User: A phenylalanine lies among glutamates on a helix of my target, the multiphosphoryl transfer protein from Lentisphaerota. How do mutations change a nanobody's fit there?
Target: MSKTTSGIFEIINERGFHARPASLFVQQACVFDSKITVRNEATGDHADGKSLMSLLMLAAARGTKLTIVAEGTDAEEALQFLGEMIAKGFDEE
Starting nanobody, numbered sequentially along the chain: EVQLLESGGGLVQAGDSLRLSCAASGRTSSIVAMGWFRQAPGKEREFVAAIRWISGWTYYADSVKGRFTISRDNAKNTVYLQMNSLKPEDTAIYYCAADDSFRSPRPREPSDFDYWGQGTQVTVSS

Modelled complex:
Amino acid sequence: MSKTTSGIFEIINERGFHARPASLFVQQACVFDSKITVRNEATGDHADGKSLMSLLMLAAARGTKLTIVAEGTDAEEALQFLGEMIAKGFDEE
Amino acid sequence: EVQLLESGGGLVQAGDSLRLSCAASGRTSSIVAMGWFRQAPGKEREFVAAIRWISGWTYYADSVKGRFTISRDNAKNTVYLQMNSLKPEDTAIYYCAADDSFRSPRPREPSDFDYWGQGTQVTVSS
Repeated sequence: MSKTTSGIFEIINERGFHARPASLFVQQACVFDSKITVRNEATGDHADGKSLMSLLMLAAARGTKLTIVAEGTDAEEALQFLGEMIAKGFDEE
Repeated sequence: EVQLLESGGGLVQAGDSLRLSCAASGRTSSIVAMGWFRQAPGKEREFVAAIRWISGWTYYADSVKGRFTISRDNAKNTVYLQMNSLKPEDTAIYYCAADDSFRSPRPREPSDFDYWGQGTQVTVSS
């Protein structure tokens, strides 16, 4: 059964959502069948969570809140994993 | 670094149950997934089960689905493998593994894990 679920997460690593975190996010998001949408809550800009260039255009710095929406049969699994990556700062300081 | 210590292995008869435990120590706050692999003599190490540490999502090899259950106790930094309806082909050394690097959202390959325990022997006699 397809589901839509969303969550809000804060960027905590010093360099923010730069090329390395964005690439990791895309790589991992692409494992899931769900559609992934990311919104920069500071600017209102939206991004395709499976597109590196789309994510980089968000320009999300440390402290930026992101809303992630997942829609599909694995939506809850996807949201929880992707949110965990953000909460852990993409394993960087 | 993370250290892993398995326990609970032993000799049992076909049809029996056994529960394995794996306690993590060291930088346990970095753990994002844990799992179990097994290696029978003359065979390659094969995936058994994995669990995402925060969310609790679980993944199983087809050969154990419905018989084995992975669970975790976050407060004790311990993962468990409940093995029911054991068969002689389940005989192997069972290894605990941990991922601290977000190597895969659905871990199932040995390369998806950074740390390994020394293993505990499970022997199932017919």

Advisor: That residue is the target's Phe81, contacted by the binder's CDR2 and CDR3. All structures and binding changes here come from computer prediction, not measurement. Each design is compared with the parent, the best so far.

User: What do I54F and W57F do in CDR2?

Advisor: Ile54 rests against the target's Glu84, and Trp57 against Glu76 and Glu77. Predicted binding is improved, making this the parent. Phe57 keeps both contacts, while Phe54 adds the target's Lys88. The broader ring at 54 may help by covering that lysine's hydrocarbon stem, though neither mutation is tested alone.

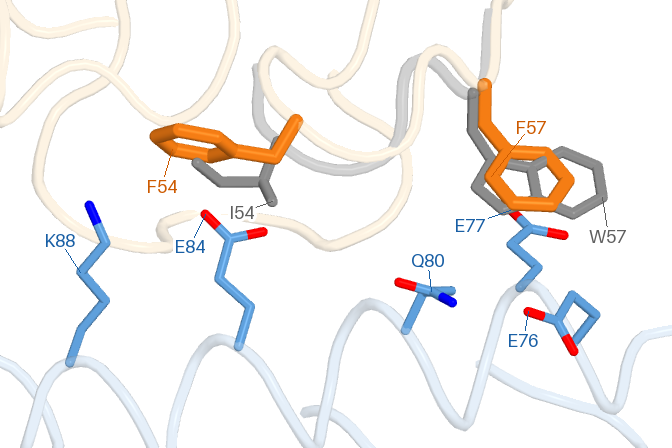
I54F and W57F beside target Glu76, Glu77, Glu84 and Lys88, with old side chains gray, new ones orange and target residues blue. The close-ups each come from a single predicted structure, whose polar contacts are dashed; the text follows the consensus of the predictions, so the two can differ.

User: And D100T with P105I, in CDR3?

Advisor: Asp100 grazes the target's Asp91, while Pro105 nestles against Gln28, Val31, Phe32 and Phe81. Predicted binding is greatly reduced. No reliable pose emerges, but branched isoleucine may fit poorly where compact proline sits.

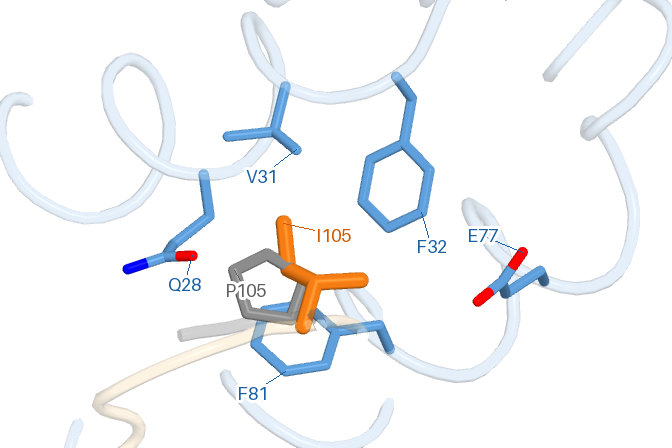
P105I near target Gln28, Val31, Phe32 and Phe81.

User: How about S29V and F57M?

Advisor: Ser29, in CDR1, hydrogen-bonds through its backbone to the target's Lys88, and Phe57 covers Glu76 and Glu77. This is a much poorer predicted binder. Val29 keeps the backbone bond, but Met57 loses Glu76, suggesting that a flexible chain replaces the flat ring badly.

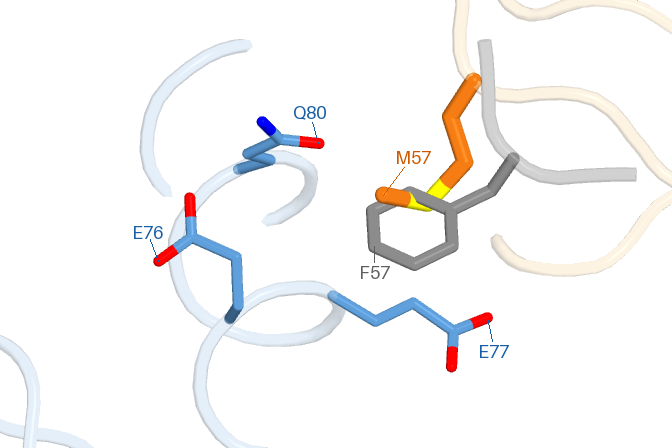
F57M near target Glu76, Glu77 and Gln80.

User: What about R52L, Y59R and R106K?

Advisor: Arg52 lies against the target's Phe81, and Tyr59 hydrogen-bonds to Glu77. Arg106 forms salt bridges with Asp74 and Glu77, touches Phe32 and bonds to Val31's backbone. Together the mutations sharply reduce predicted binding, leaving the pose uncertain. Lysine keeps the charge but may not bridge two acids as arginine's forked tip does.

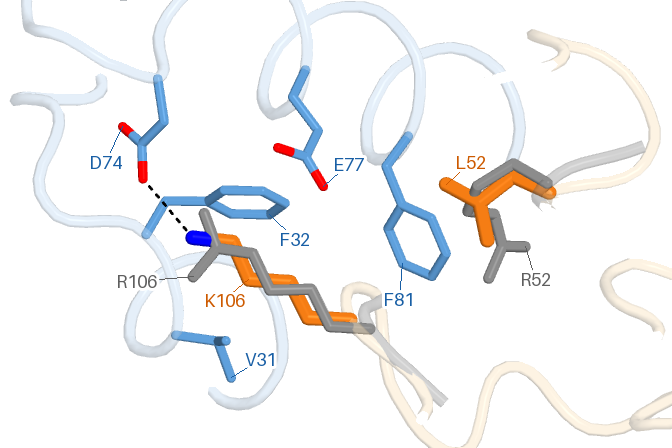
R52L and R106K near target Phe32, Asp74, Glu77 and Phe81.

User: R52V with S104L?

Advisor: Arg52 meets the target's Phe81, and Ser104 brushes Gln28 and Phe81. Predicted binding is heavily reduced, with no dependable pose. Valine may be too short to reach the ring, or leucine too bulky for serine's place.

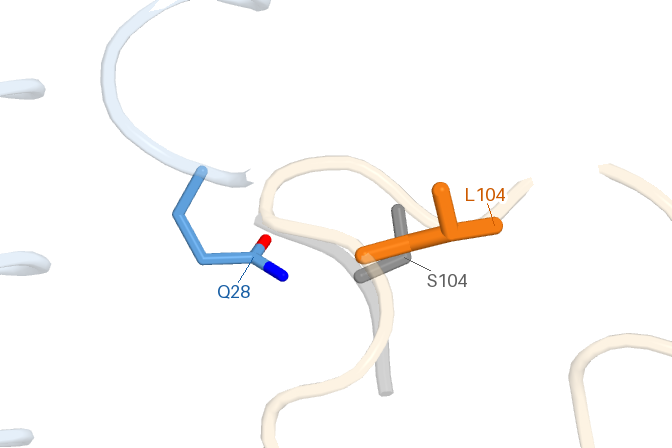
S104L near target Gln28.

User: What happens with F54N and F57K?

Advisor: Phe54 contacts the target's Glu84 and Lys88, and Phe57 contacts Glu76 and Glu77. The result is a poorer predicted binder. Asn54 retains only Glu84, and Lys57 scarcely reaches Glu77. A complementary charge apparently cannot make up for the lost ring surfaces.

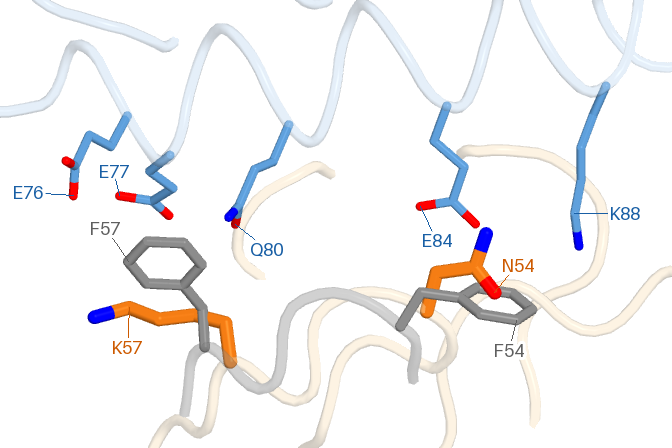
F54N and F57K near target Glu76, Glu77, Glu84 and Lys88.

User: And D100S with P105I?

Advisor: Asp100 skims the target's Asp91, and Pro105 sits against Gln28, Val31, Phe32 and Phe81. Predicted binding is far reduced, and the pose is unresolved. Isoleucine is again a suspect, but so is losing the aspartate.

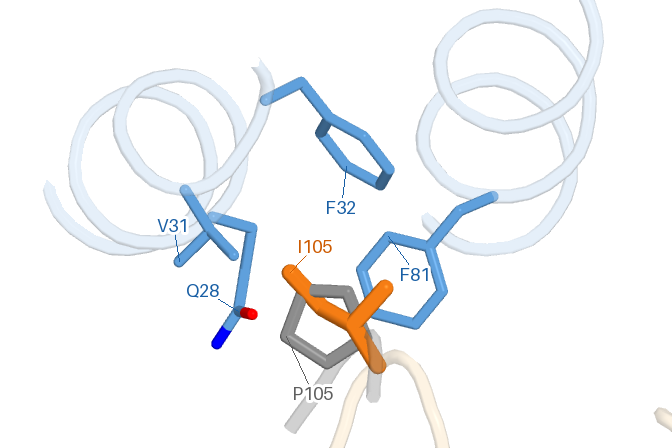
P105I beside target Gln28, Val31, Phe32 and Phe81.

User: What of V32G, F54I and F57L?

Advisor: The binder's Val32 just reaches the target's Glu84, Phe54 covers Glu84 and Lys88, and Phe57 covers Glu76 and Glu77. This design is a far poorer predicted binder. Gly32 grazes Glu84 and Lys88, Ile54 keeps both partners, and the binder's Ile31 gains a backbone bond to Lys88. Leu57 trades Glu76 for Gln80, which may be costly, and glycine may loosen CDR1.

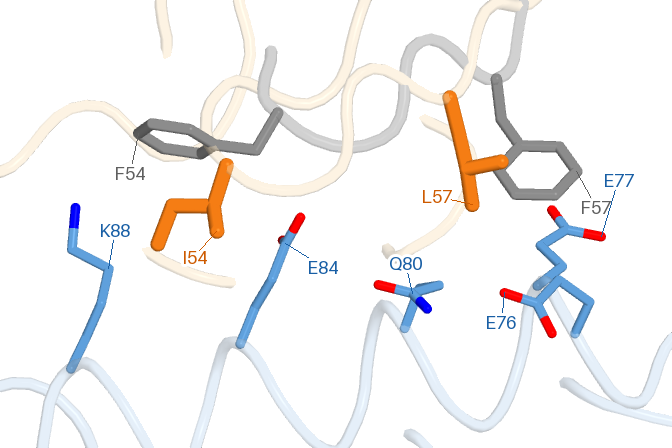
F54I and F57L near target Glu76, Glu77, Gln80, Glu84 and Lys88.

User: R52I and S104R?

Advisor: Arg52 leans on the target's Phe81, while Ser104 lightly touches Gln28 and Phe81. Predicted binding is strongly reduced, without a trustworthy pose. Aliphatic side chains at 52 may miss arginine's ability to lay a positive charge against an aromatic ring.

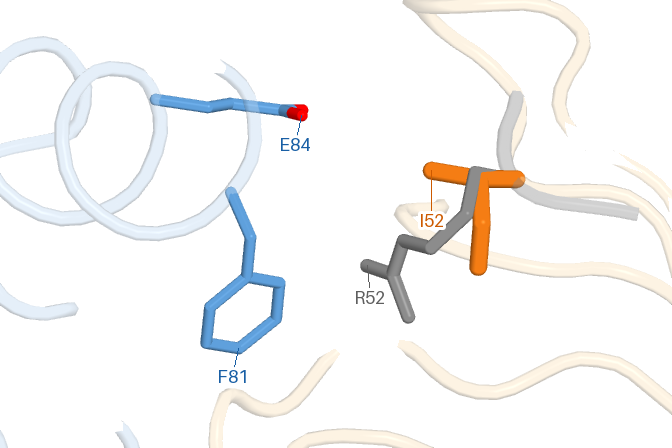
R52I, laid onto the parent's pose, near target Phe81 and Glu84.

User: How do V32T and F102M fare?

Advisor: The binder's Val32 grazes the target's Glu84. Phe102 contacts Phe81, Glu84, Met85 and Lys88, with a backbone bond to Gln28. This is a better predicted binder and becomes the parent. Thr32 now rests on Lys88, and Met102 keeps the packing without the Gln28 bond. Flexible methionine may mold to this partly hydrophobic patch, though threonine could equally be responsible.

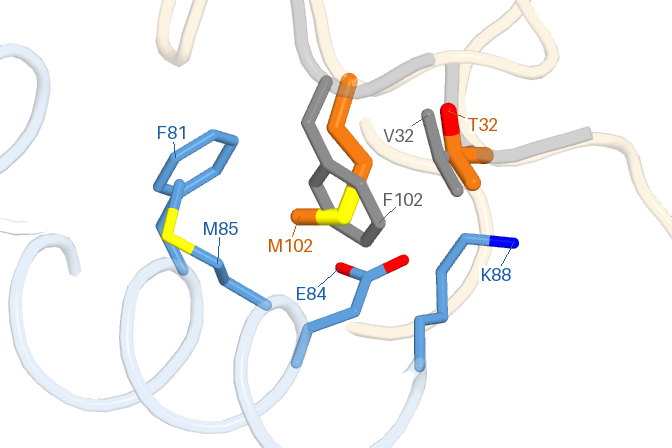
V32T and F102M near target Phe81, Glu84, Met85 and Lys88.

User: What about S101R with R106W?

Advisor: Ser101 skims the target's Asp91, while Arg106 touches Phe32 and pairs with Asp74 and Glu77. Predicted binding is severely reduced, and no clear pose forms. Tryptophan cannot make those salt bridges, a plausible cause.

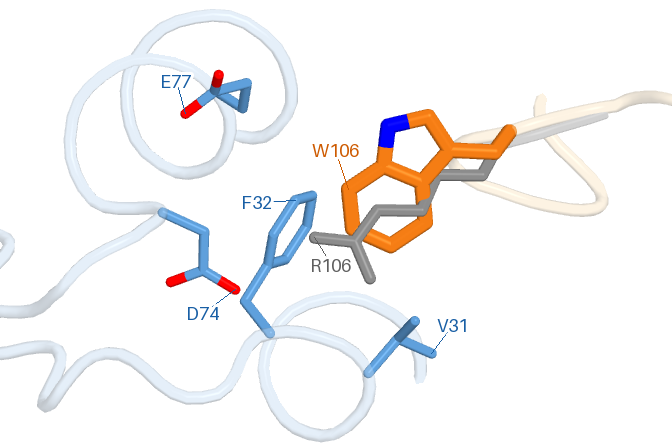
R106W near target Phe32, Asp74 and Glu77.

User: Y59H and R106S?

Advisor: Tyr59 hydrogen-bonds to the target's Glu77, and Arg106 bridges Glu77 and Asp74 beside Phe32. The pair gives a much poorer predicted binder with an uncertain pose. Both replacements are shorter, so they probably leave the acids without partners.

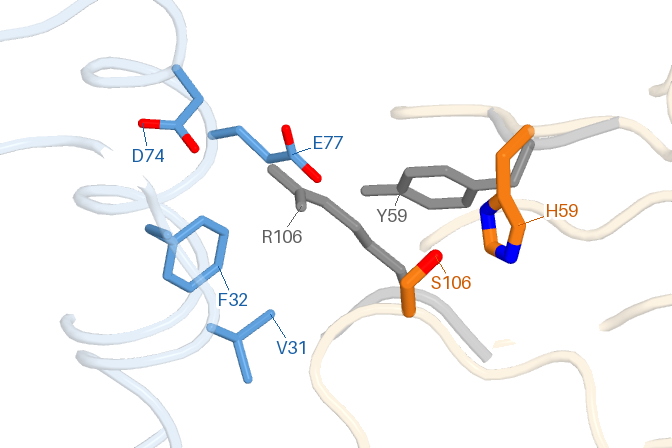
Y59H and R106S, laid onto the parent's pose, near target Phe32, Asp74 and Glu77.

User: And F57L with S104E?

Advisor: Phe57 spans the target's Glu76 and Glu77, and Ser104 brushes Gln28 and Phe81. Predicted binding is greatly reduced. Leu57 holds only Glu77, and Glu104 only grazes Phe81. Lost coverage and added negative charge at an acidic site may both matter.

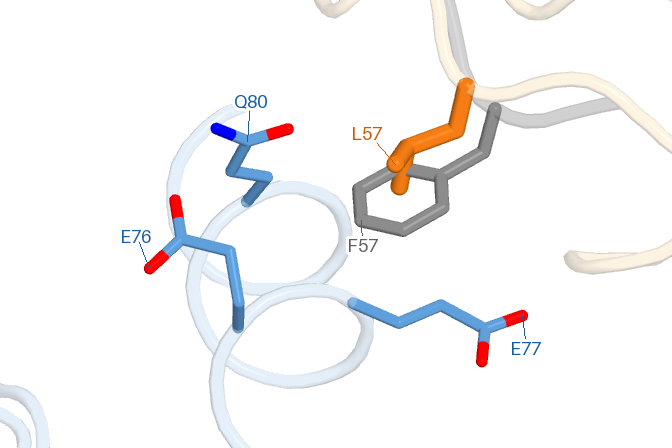
F57L near target Glu76, Glu77 and Gln80.

User: What do D100F and P105I do?

Advisor: Asp100 has no stable target contact in this parent, while Pro105 meets Gln28, Val31, Phe32 and Phe81. This is a far poorer predicted binder. Phe100 finds no partner and Ile105 keeps proline's, but the binder's Arg106 loses Phe32 and its Asp74 salt bridge. The mutations may shift the loop and displace that arginine.

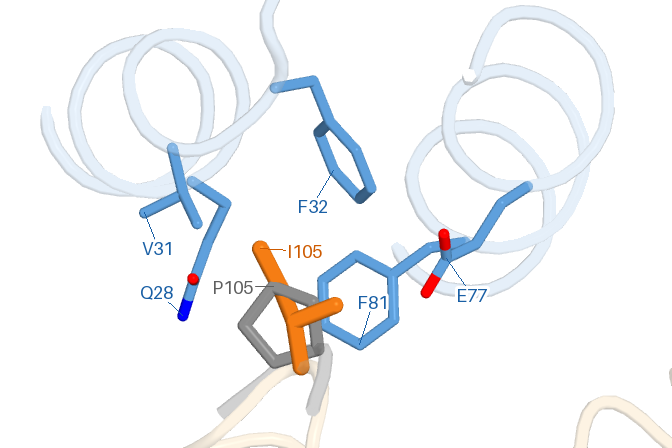
P105I among target Gln28, Val31, Phe32, Glu77 and Phe81.

User: How about D99T, P105A and E109Y?

Advisor: Asp99 and Glu109 make no lasting target contact, and Pro105 touches Gln28, Val31, Phe32 and Phe81. Predicted binding is improved, so this becomes the parent. Thr99 and Tyr109 stay clear of the target. Ala105 keeps Phe32 and Phe81 and hydrogen-bonds through its backbone to Gln28.

Elsewhere, Met102 gains packing and a backbone bond with the target's Asp91, and Arg106 picks up Val31. Arg52 loses a salt bridge to Glu84, and Ser55 leaves Gln80. Alanine's small size and free backbone NH may help, as may shedding two negative charges near an acidic surface.

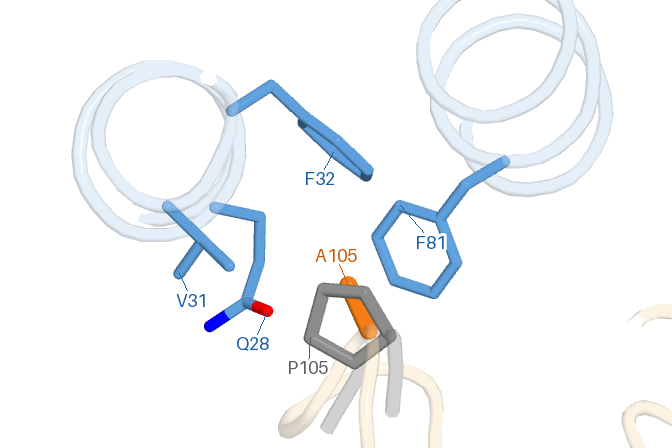
P105A near target Gln28, Val31, Phe32 and Phe81.

User: D100K with R106A?

Advisor: Asp100 grazes the target's Asp91, while Arg106 lies on Val31 and Phe32 and bridges Asp74 and Glu77. Predicted binding is sharply reduced, with no reliable pose. Alanine removes both reach and charge, which a lysine elsewhere apparently cannot replace.

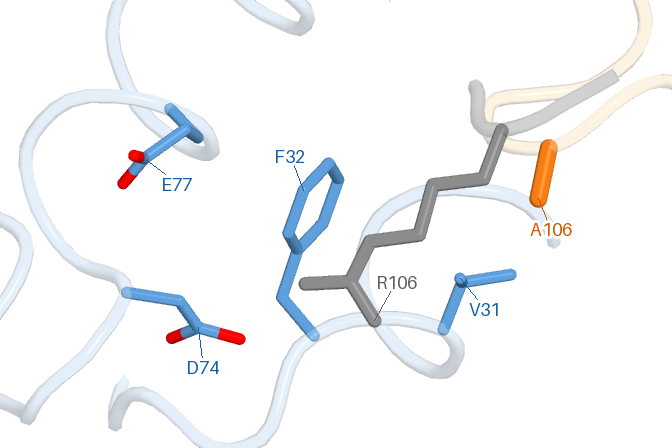
R106A near target Val31, Phe32, Asp74 and Glu77.

User: And F57Y with S104Y?

Advisor: Phe57 covers the target's Glu76, Glu77 and Gln80, and Ser104 brushes Gln28 and Phe81. The design is a much poorer predicted binder. Tyr104 keeps those light contacts. Tyr57 retains only Glu77 and hydrogen-bonds to it, while the binder's Tyr59 loses that glutamate entirely, so the two tyrosines may compete.

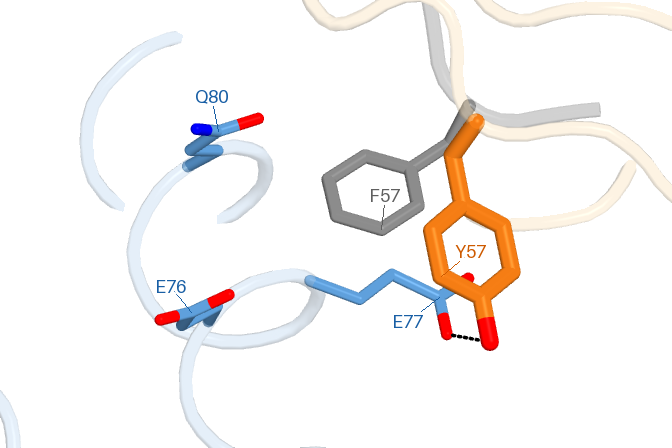
F57Y near target Glu76, Glu77 and Gln80.

User: Which design is best overall?

Advisor: The one carrying V32T, I54F, W57F, D99T, F102M, P105A and E109Y. It is a far better predicted binder than the start, with a confidently modelled interface.
Its sequence: EVQLLESGGGLVQAGDSLRLSCAASGRTSSITAMGWFRQAPGKEREFVAAIRWFSGFTYYADSVKGRFTISRDNAKNTVYLQMNSLKPEDTAIYYCAATDSMRSARPRYPSDFDYWGQGTQVTVSS

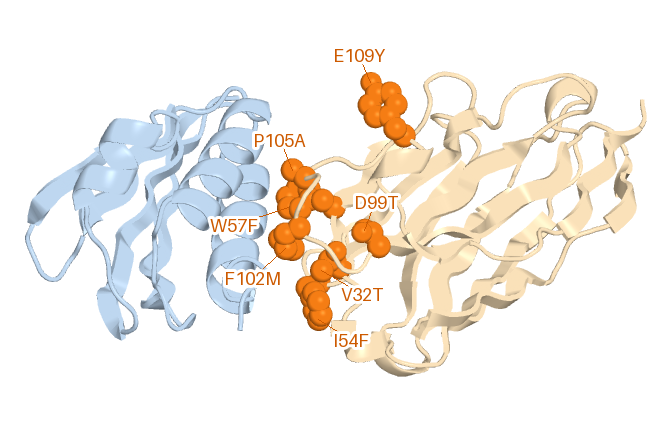
The final complex, with the target pale blue, the binder pale orange and side chains that differ from the start as orange spheres.

User: What does this target want from a binder?

Advisor: The predictions favor Arg106 bridging the target's Asp74 and Glu77, Tyr59 hydrogen-bonding to Glu77, and Phe57 lying across Glu76, Glu77 and Gln80. Around the target's Phe81, they favor Arg52, a flexible hydrophobic residue such as Met102, and a small one such as Ala105. Thr32 meets the target's Lys88, and the backbones of binder residues 102, 103 and 105 bond to Asp91 or Gln28.

They disfavor replacing Arg52, Tyr59 or Arg106, putting nonaromatic residues or tyrosine at 57, enlarging Ser104, and placing isoleucine at 105. Changes to Asp100 also accompany only predicted losses. Since every design combines mutations, each preference remains an inference.